# Notebook: a nanobody against a RelE/ParE-family toxin

The target is a type II toxin-antitoxin system toxin of the RelE/ParE family from Alphaproteobacteria, possibly one domain of the full protein. The binder is a nanobody. Structures and rankings here both come from computation; nothing was measured at the bench.

Target sequence: MSHRLTAPAERDILDILRMTRTRFGTAQLRTYATLIEKAMQMVAEAPDRPGMLPRPELGPDVRLFHLELAAGRRGAAAHCLYYTTGLLPDGTIGTIILRVLHEGMEPRRKVARSLTGLS

Starting binder sequence: QVQLVESGGGLVQPGGSLRLSCAASGFTFSSLYMNWYRQVPGQGLEWVTSITTSGKIYYADSVKGRFTVSRDNPKSTVSLQMNSLKPEDTGVYYCMAYPSEDFHKLHWGQGTQVTVSS

Here is the predicted structure of the unmutated complex.
Amino acid sequence: MSHRLTAPAERDILDILRMTRTRFGTAQLRTYATLIEKAMQMVAEAPDRPGMLPRPELGPDVRLFHLELAAGRRGAAAHCLYYTTGLLPDGTIGTIILRVLHEGMEPRRKVARSLTGLS
Amino acid sequence: QVQLVESGGGLVQPGGSLRLSCAASGFTFSSLYMNWYRQVPGQGLEWVTSITTSGKIYYADSVKGRFTVSRDNPKSTVSLQMNSLKPEDTGVYYCMAYPSEDFHKLHWGQGTQVTVSS
């Protein structure tokens, strides 16, 4: 297990996929779900990967990675992964996905709430 | 709103050099992570180099030692000096800004064509 999702991050993903299905249909839902999973794997494998943005003002070791860079095509995605380092359920240190937010959303309160849910 | 305009592309022979420039406006330039990407038609974007707000620089392995990125915060520009150019460097080069505040949308320039061919 290389990463885990917080409860807020899981809810974020479900909301994004519901909206994607409603607006663009099942084919785009599958494409976007695959993209989100790919991006989570990418930041778990290399947390300091090219294109990440350090966001220490949001919390300890908090980072941002824009899904557009996982897609490899300009305009292909509009969401950002917010993640940090922490303890996984198997007792190892790995990547914690804190939130998955639209690029226009203000992250401070949303990321803070996700962080306070970690124990 | 950030606007990015690249310049300096063109046709060059293998082994030649080009210098790309990217002019930014509408934002506090010193707060932007600046990046160069490139794309061959029909392929995905390939990261080339990044220069952080503190001036730390990273290069893709394929360009290390041949390309040099720099930023001039007073002039709101980032430049890419490309030396020892190879045919595989051919592509559209995009300047990209990754803002640290307000909006997290990636900002791309229009691109400038670099063609390395005899």

In the starting model, CDR3 did much of the touching. Binder Y98 lay against the target's L53, L64 and H66, L106 against H66, E68 and L69, and K105 against E103. H104 hydrogen-bonded to R55 and, backbone to backbone, to E103. From CDR1, Y33 packed on L53. The framework helped too: W47 met P50, Y94 hydrogen-bonded to R74, and W108 to E68.

Each round was compared with the running best, which changed only when a variant was predicted to be better.

## Round 1: Y98D and S100W

Two CDR3 swaps were made together. Y98 packed on the target's L53, L64 and H66, while S100 only grazed L53. The pair was a poorer predicted binder, so the start remained the running best. D98 kept only L53, and W100 reached L53 and P54. A charged side chain probably suits greasy L53 and L64 badly, though the two swaps were not separated.

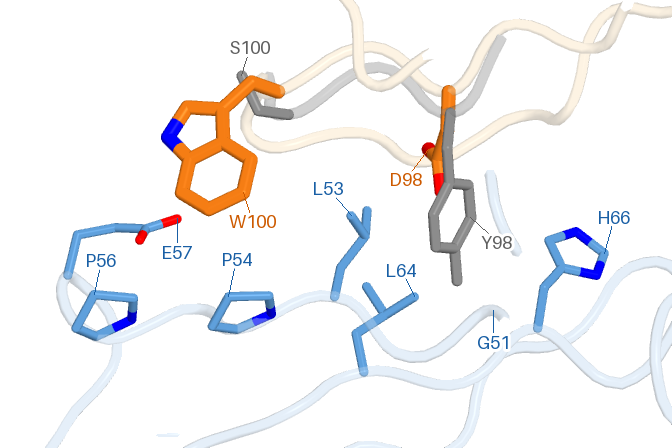
Close-up of Y98D and S100W, with old side chains gray, new ones orange and target residues G51, L53, P54, P56, E57, L64 and H66 blue. Only one of the repeated predictions is pictured each time, with dashes for its possible hydrogen bonds; some don't hold up in repeat predictions, and the text doesn't count them.

## Round 2: K105L

K105, in CDR3, rested against the target's E103, pairing a positive side chain with a negative one. With leucine there, the design was a much poorer predicted binder and was dropped. The model gave L105 no dependable position, so its contacts can't be read. Loss of the positive charge beside E103 is a likely reason.

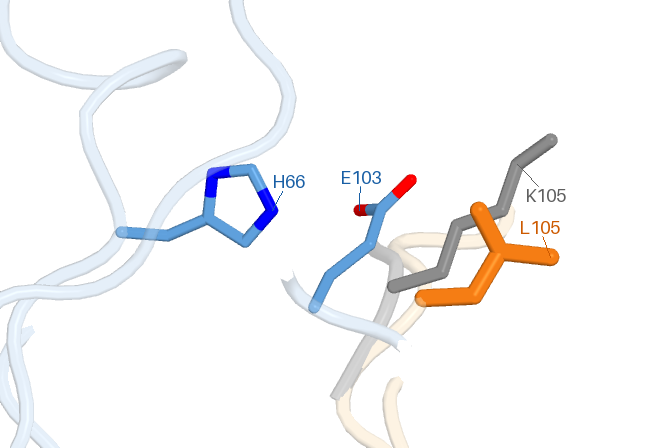
Close-up of K105L with target residues H66 and E103.

## Round 3: F103Y

F103 sat in CDR3, brushing the target's E103 and G104. Tyrosine keeps the ring and adds a hydroxyl. As a predicted binder the variant was neither better nor poorer to any meaningful degree, and the running best stood. Y103 settled more firmly on G104, but that contact brought no visible benefit.

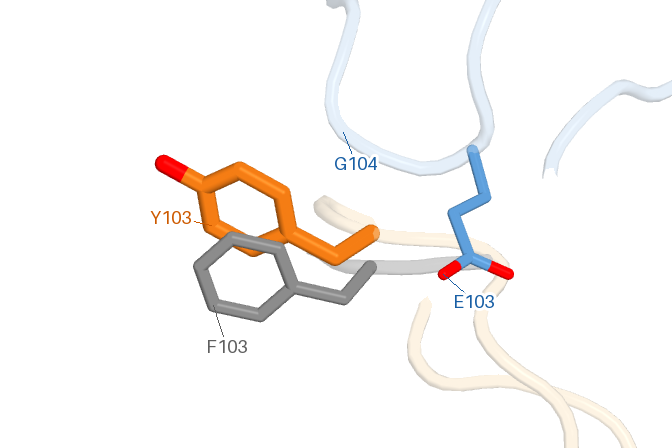
Close-up of F103Y with target residues E103 and G104.

## Round 4: Y33F and L106F

This round joined a CDR1 swap to a CDR3 swap. Y33 packed on the target's L53; L106 lay against H66, E68 and L69. Together they made a much poorer predicted binder, and neither was kept. Neither new side chain was placed reliably, so the contacts offer no explanation, and the pair alone can't say which swap did the harm.

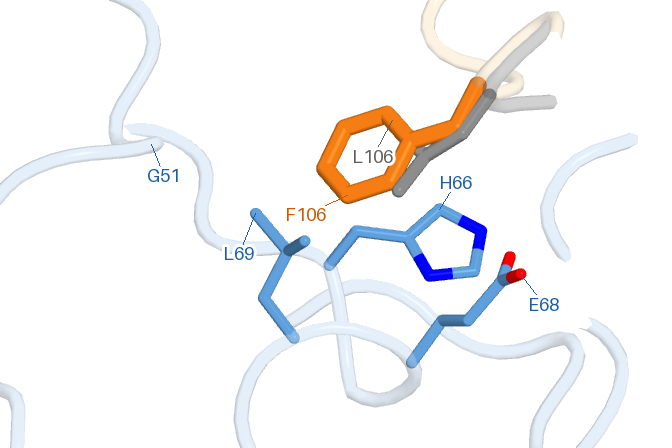
Close-up of L106F, laid onto the earlier design's pose, with target residues G51, H66, E68 and L69.

## Round 5: S54T and F103N

S54, in CDR2, had no lasting contact with the target, and F103 still only brushed E103 and G104. Threonine and asparagine replaced them. The double variant was a better predicted binder and became the running best, carrying T54 and N103 forward. Yet T54 still touched nothing steadily, and N103 brushed the same two residues. The contacts don't explain the gain, and the credit can't be divided.

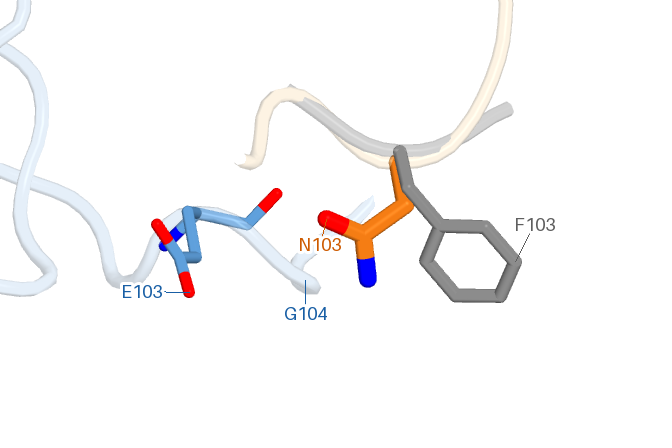
Close-up of F103N with target residues E103 and G104.

## Round 6: K105L

The leucine swap was repeated in the new running best, where K105 again lay against the target's E103. Once more it gave a much poorer predicted binder and was left behind. L105 again had no trustworthy position. The repeat fits the earlier inference that a positive charge is useful beside E103.

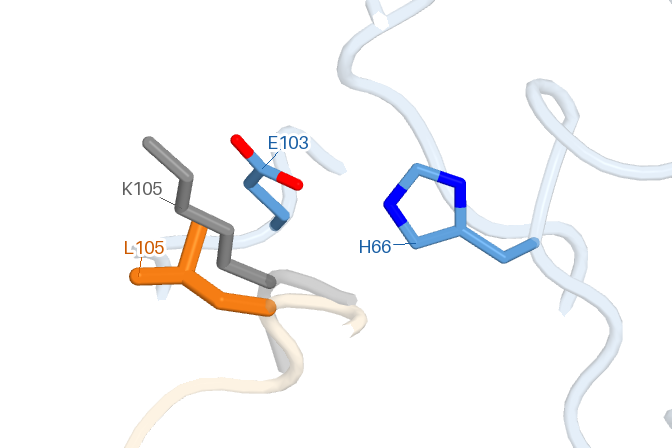
Close-up of K105L with target residues H66 and E103.

## Round 7: L106N

L106 packed on the target's H66, E68 and L69. Asparagine is polar and a similar size. It made a poorer predicted binder, and L106 was retained. N106 gained a hydrogen bond to E68 and still touched H66, but lost L69. Nearby, binder Y98 lost its packing on H66 and its hydrogen bond to that residue's backbone, while W108 picked up packing on E68. A polar side chain is probably a weak match for greasy L69.

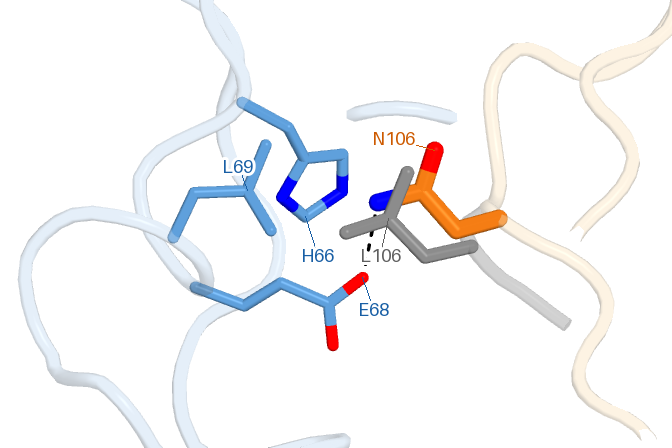
Close-up of L106N with target residues H66, E68 and L69.

## Round 8: L106F

Here phenylalanine was tried at position 106 by itself, replacing the leucine that met the target's H66, E68 and L69. The result was a much poorer predicted binder, and the running best was unchanged. F106 had no settled position to interpret. Its larger ring may simply not fit, and this single swap shows that L106F was costly without Y33F.

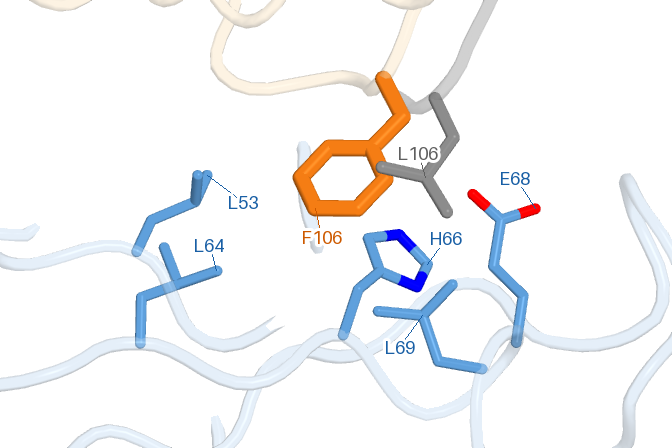
Close-up of L106F with target residues L53, L64, H66, E68 and L69.

## Round 9: Y98F and N103Q

Y98 packed on the target's L53, L64 and H66 and hydrogen-bonded to the backbone of H66. N103 brushed E103 and G104. Changed together, they yielded a poorer predicted binder, so both were set aside. F98 kept the packing but lost the hydrogen bond, as expected without a hydroxyl; Q103 packed on G104. Which swap mattered was still open.

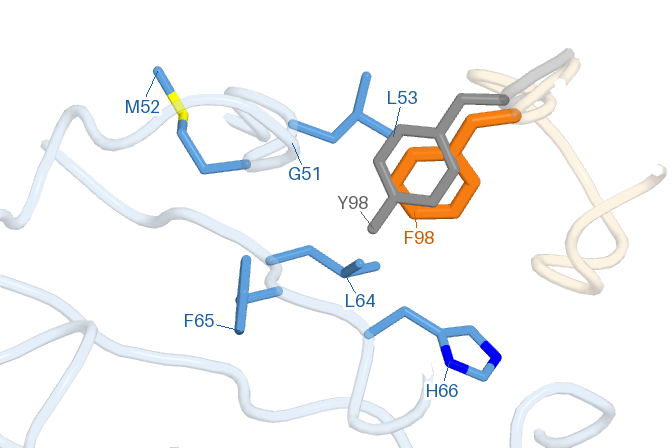
Close-up of Y98F with target residues G51, M52, L53, L64, F65 and H66.

## Round 10: L32S and N103P

L32, in CDR1, had no steady target contact, and N103 brushed the target's E103 and G104. Serine and proline took their places. The pair was about as good a predicted binder as the running best, which stayed put. P103 packed on R55, but H104 lost its hydrogen bond to R55. Y98 let go of H66 and hydrogen-bonded to the backbone of G51 instead. These gains and losses may have roughly cancelled.

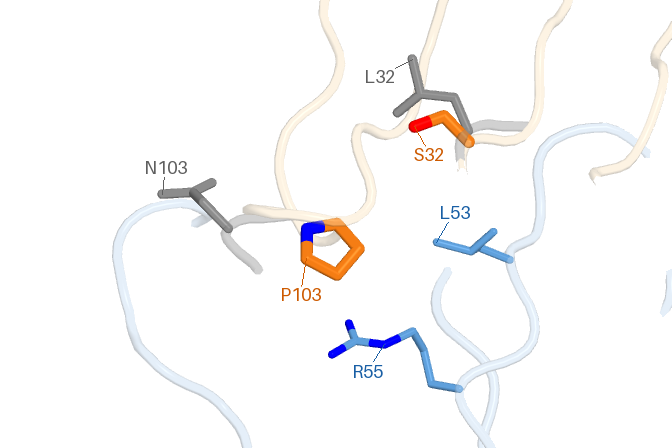
Close-up of L32S and N103P, the old binder laid onto the new pose, with target residues L53 and R55.

## Round 11: Y98I and H104M

Y98 packed on the target's L53, L64 and H66 and hydrogen-bonded to the backbone of H66. H104 hydrogen-bonded to R55 and to E103's backbone, besides packing on L64 and E103. The double swap was a much poorer predicted binder and went no further. I98 touched only G51 and L53. M104 packed on L64, C80 and E103 and kept its backbone-to-backbone bond with E103, but not the bond to R55. Binder Y94 also lost its bond to R74. Methionine can't replace histidine's polar contacts, though isoleucine may share the blame.

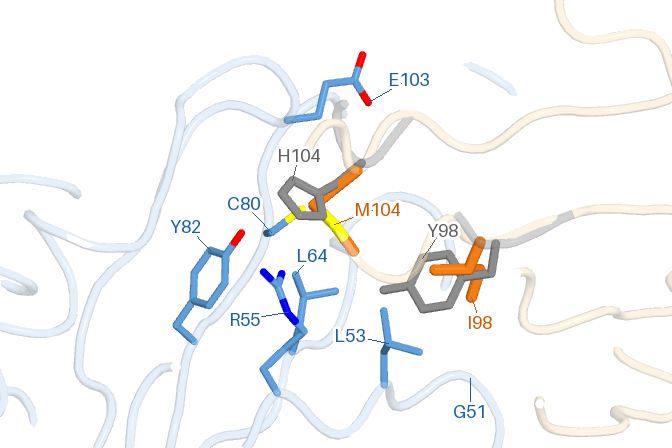
Close-up of Y98I and H104M with target residues G51, L53, R55, L64, C80, Y82 and E103.

## Round 12: Y98F

Now Y98F was made alone, again replacing a tyrosine that packed on the target's L53, L64 and H66 and hydrogen-bonded to H66's backbone. It was a better predicted binder and became the running best. F98 kept all three packing contacts and added L69, although the hydrogen bond went and binder Y37 and W108 let go of L69. N103 now packed on E103. A greasy ring probably suits this leucine-rich patch. Since Y98F helped by itself, N103Q looks like the liability in the earlier pairing.

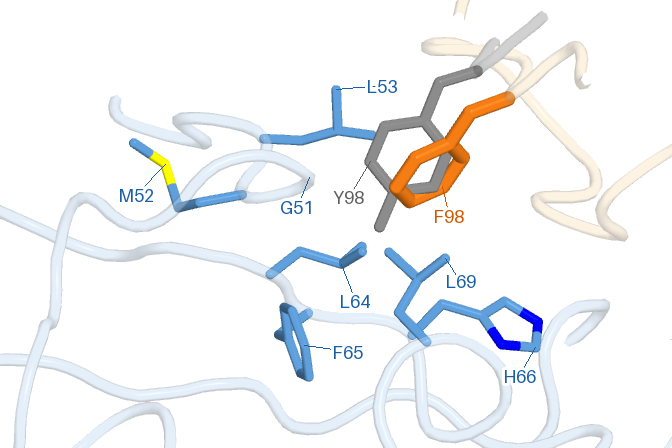
Close-up of Y98F with target residues G51, M52, L53, L64, F65, H66 and L69.

## Round 13: N103F

N103 packed on the target's E103, and phenylalanine was put back in its place. This was a much poorer predicted binder, so N103 stayed. F103 packed on G104, M105 and E106. Binder Y33 gained P54, and Y37 and M96 gained L69, while F98 lost H66. More contact did not mean a better prediction; a large greasy ring may be poorly suited to a spot near acidic E103 and E106.

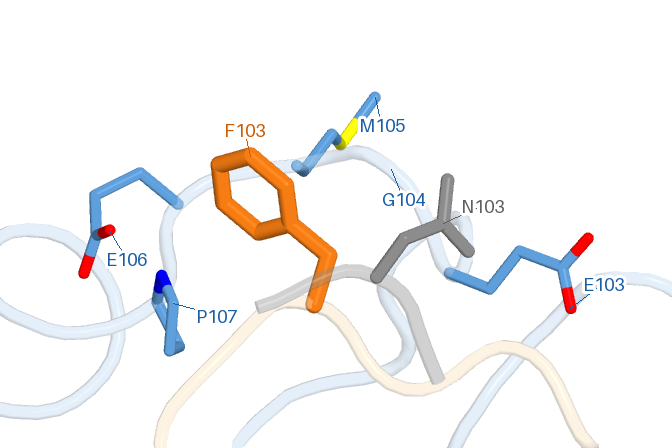
Close-up of N103F with target residues E103, G104, M105, E106 and P107.

## Round 14: F98Y and D102G

F98 packed on the target's L53, L64, H66 and L69, and D102 grazed E103. Tyrosine returned at 98 as glycine entered at 102. The pair was a better predicted binder and became the running best. Y98 hydrogen-bonded to the backbones of G51 and H66 and packed on G51, L53, H66 and L69. G102 still only grazed E103. Removing a negative charge near E103 may have helped, as may the new hydrogen bonds, but the swaps were not separated.

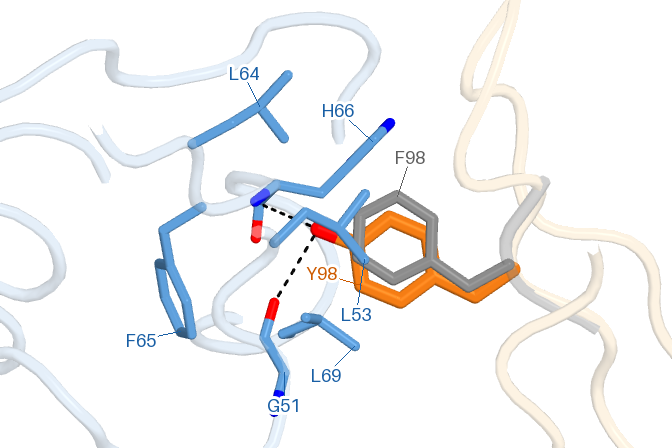
Close-up of F98Y with target residues G51, L53, L64, F65, H66 and L69.

## Round 15: K105R and L106F

K105 packed on the target's E103, and L106 on H66, E68 and L69. Arginine preserves the positive charge; phenylalanine enlarges the greasy side chain. Together they made a much poorer predicted binder and were not kept. Neither new residue was placed dependably. L106F had already been costly alone, so this says little about K105R.

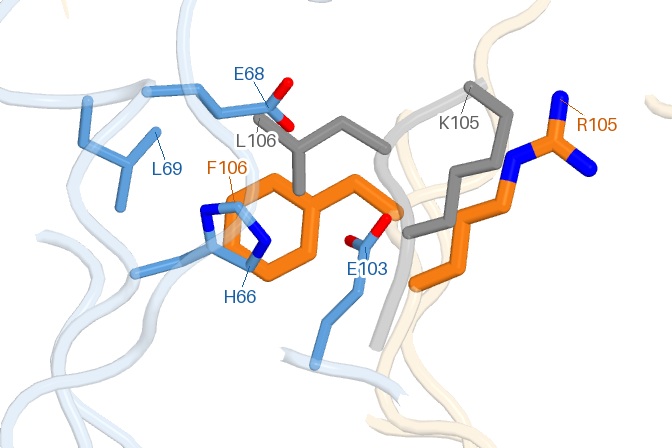
Close-up of K105R and L106F with target residues H66, E68, L69 and E103.

## Round 16: Y33F

Y33 now packed on the target's G51 and L53 and hydrogen-bonded to G51's backbone. Phenylalanine differs only in lacking the hydroxyl. The variant was a much poorer predicted binder, and Y33 was retained. F33 kept L53 but lost G51 and the hydrogen bond, the likeliest cause. Neighbors shifted as well: Y58 lost P50, H104 lost C80, and Y98 exchanged L69 for L64.

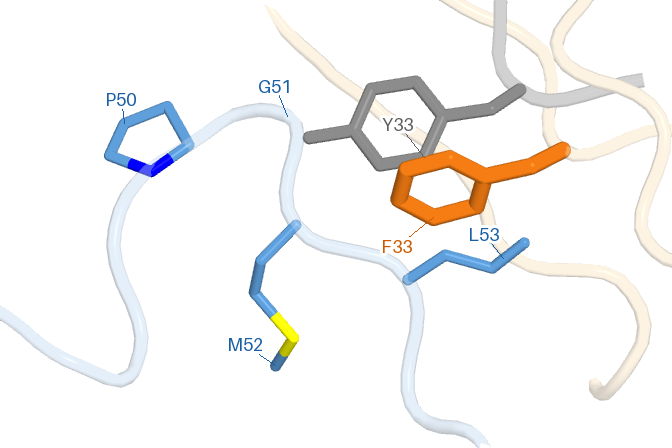
Close-up of Y33F with target residues P50, G51, M52 and L53.

## Round 17: L106M

L106 packed on the target's H66, E68 and L69, and methionine is another greasy side chain. Even so, this was a much poorer predicted binder, and the running best held. M106 touched the same three residues, but Y98 lost its packing on H66 and L69 and its hydrogen bond to H66's backbone. Leucine's particular shape may matter here, beyond greasiness.

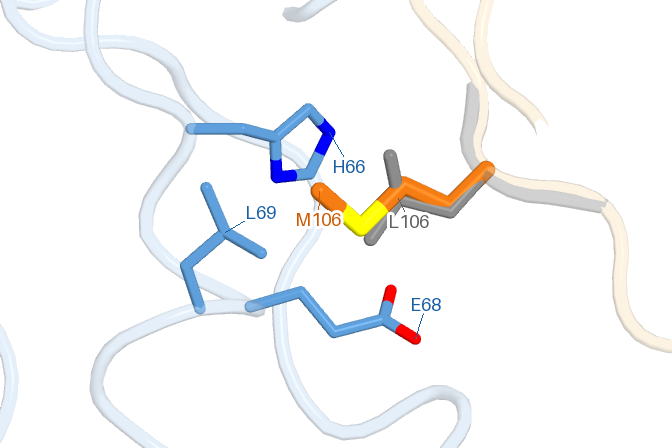
Close-up of L106M with target residues H66, E68 and L69.

## The design that came through

The overall best is the running best from F98Y and D102G. It differs from the start by S54T, D102G and F103N, with Y98 restored, and was a far better predicted binder than the start.

Final binder sequence: QVQLVESGGGLVQPGGSLRLSCAASGFTFSSLYMNWYRQVPGQGLEWVTSITTTGKIYYADSVKGRFTVSRDNPKSTVSLQMNSLKPEDTGVYYCMAYPSEGNHKLHWGQGTQVTVSS

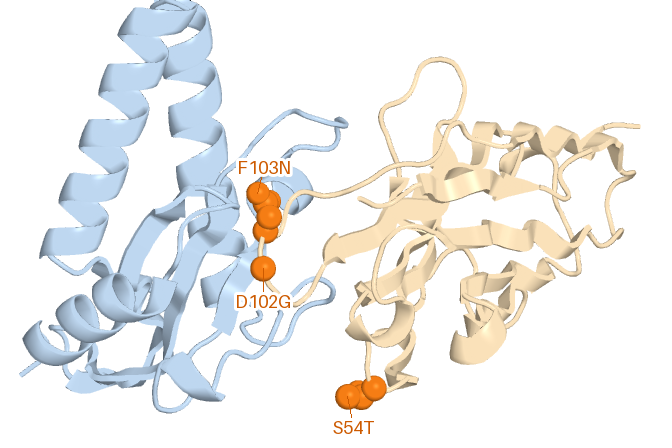
The whole final complex, target pale blue and binder pale orange, with side chains that differ from the start as orange spheres.

## What this target wants from a binder

The predictions favor an aromatic residue at binder position 98, over the target's L53, H66 and L69. Tyrosine and phenylalanine both served, depending on the background; aspartate and isoleucine appeared only in poorer pairs. At 33, they favor tyrosine, whose hydroxyl allows the bond to G51's backbone.

Position 106 calls for leucine against H66, E68 and L69: asparagine, phenylalanine and methionine all did worse. At 105, keep lysine facing E103 and avoid leucine; arginine remains unresolved. H104, which bonds to R55 and E103, is best kept, though methionine was tried only alongside Y98I.

At 103, small, polar asparagine is the safest choice. Phenylalanine was costly when restored, and glutamine looked unfavorable. Glycine at 102 and threonine at 54 belong to improved designs, but neither was tested alone. Above all, the predictions warn against judging a swap by added contacts: F103 gained them and fared far worse, while M106 kept its own and still fell well behind.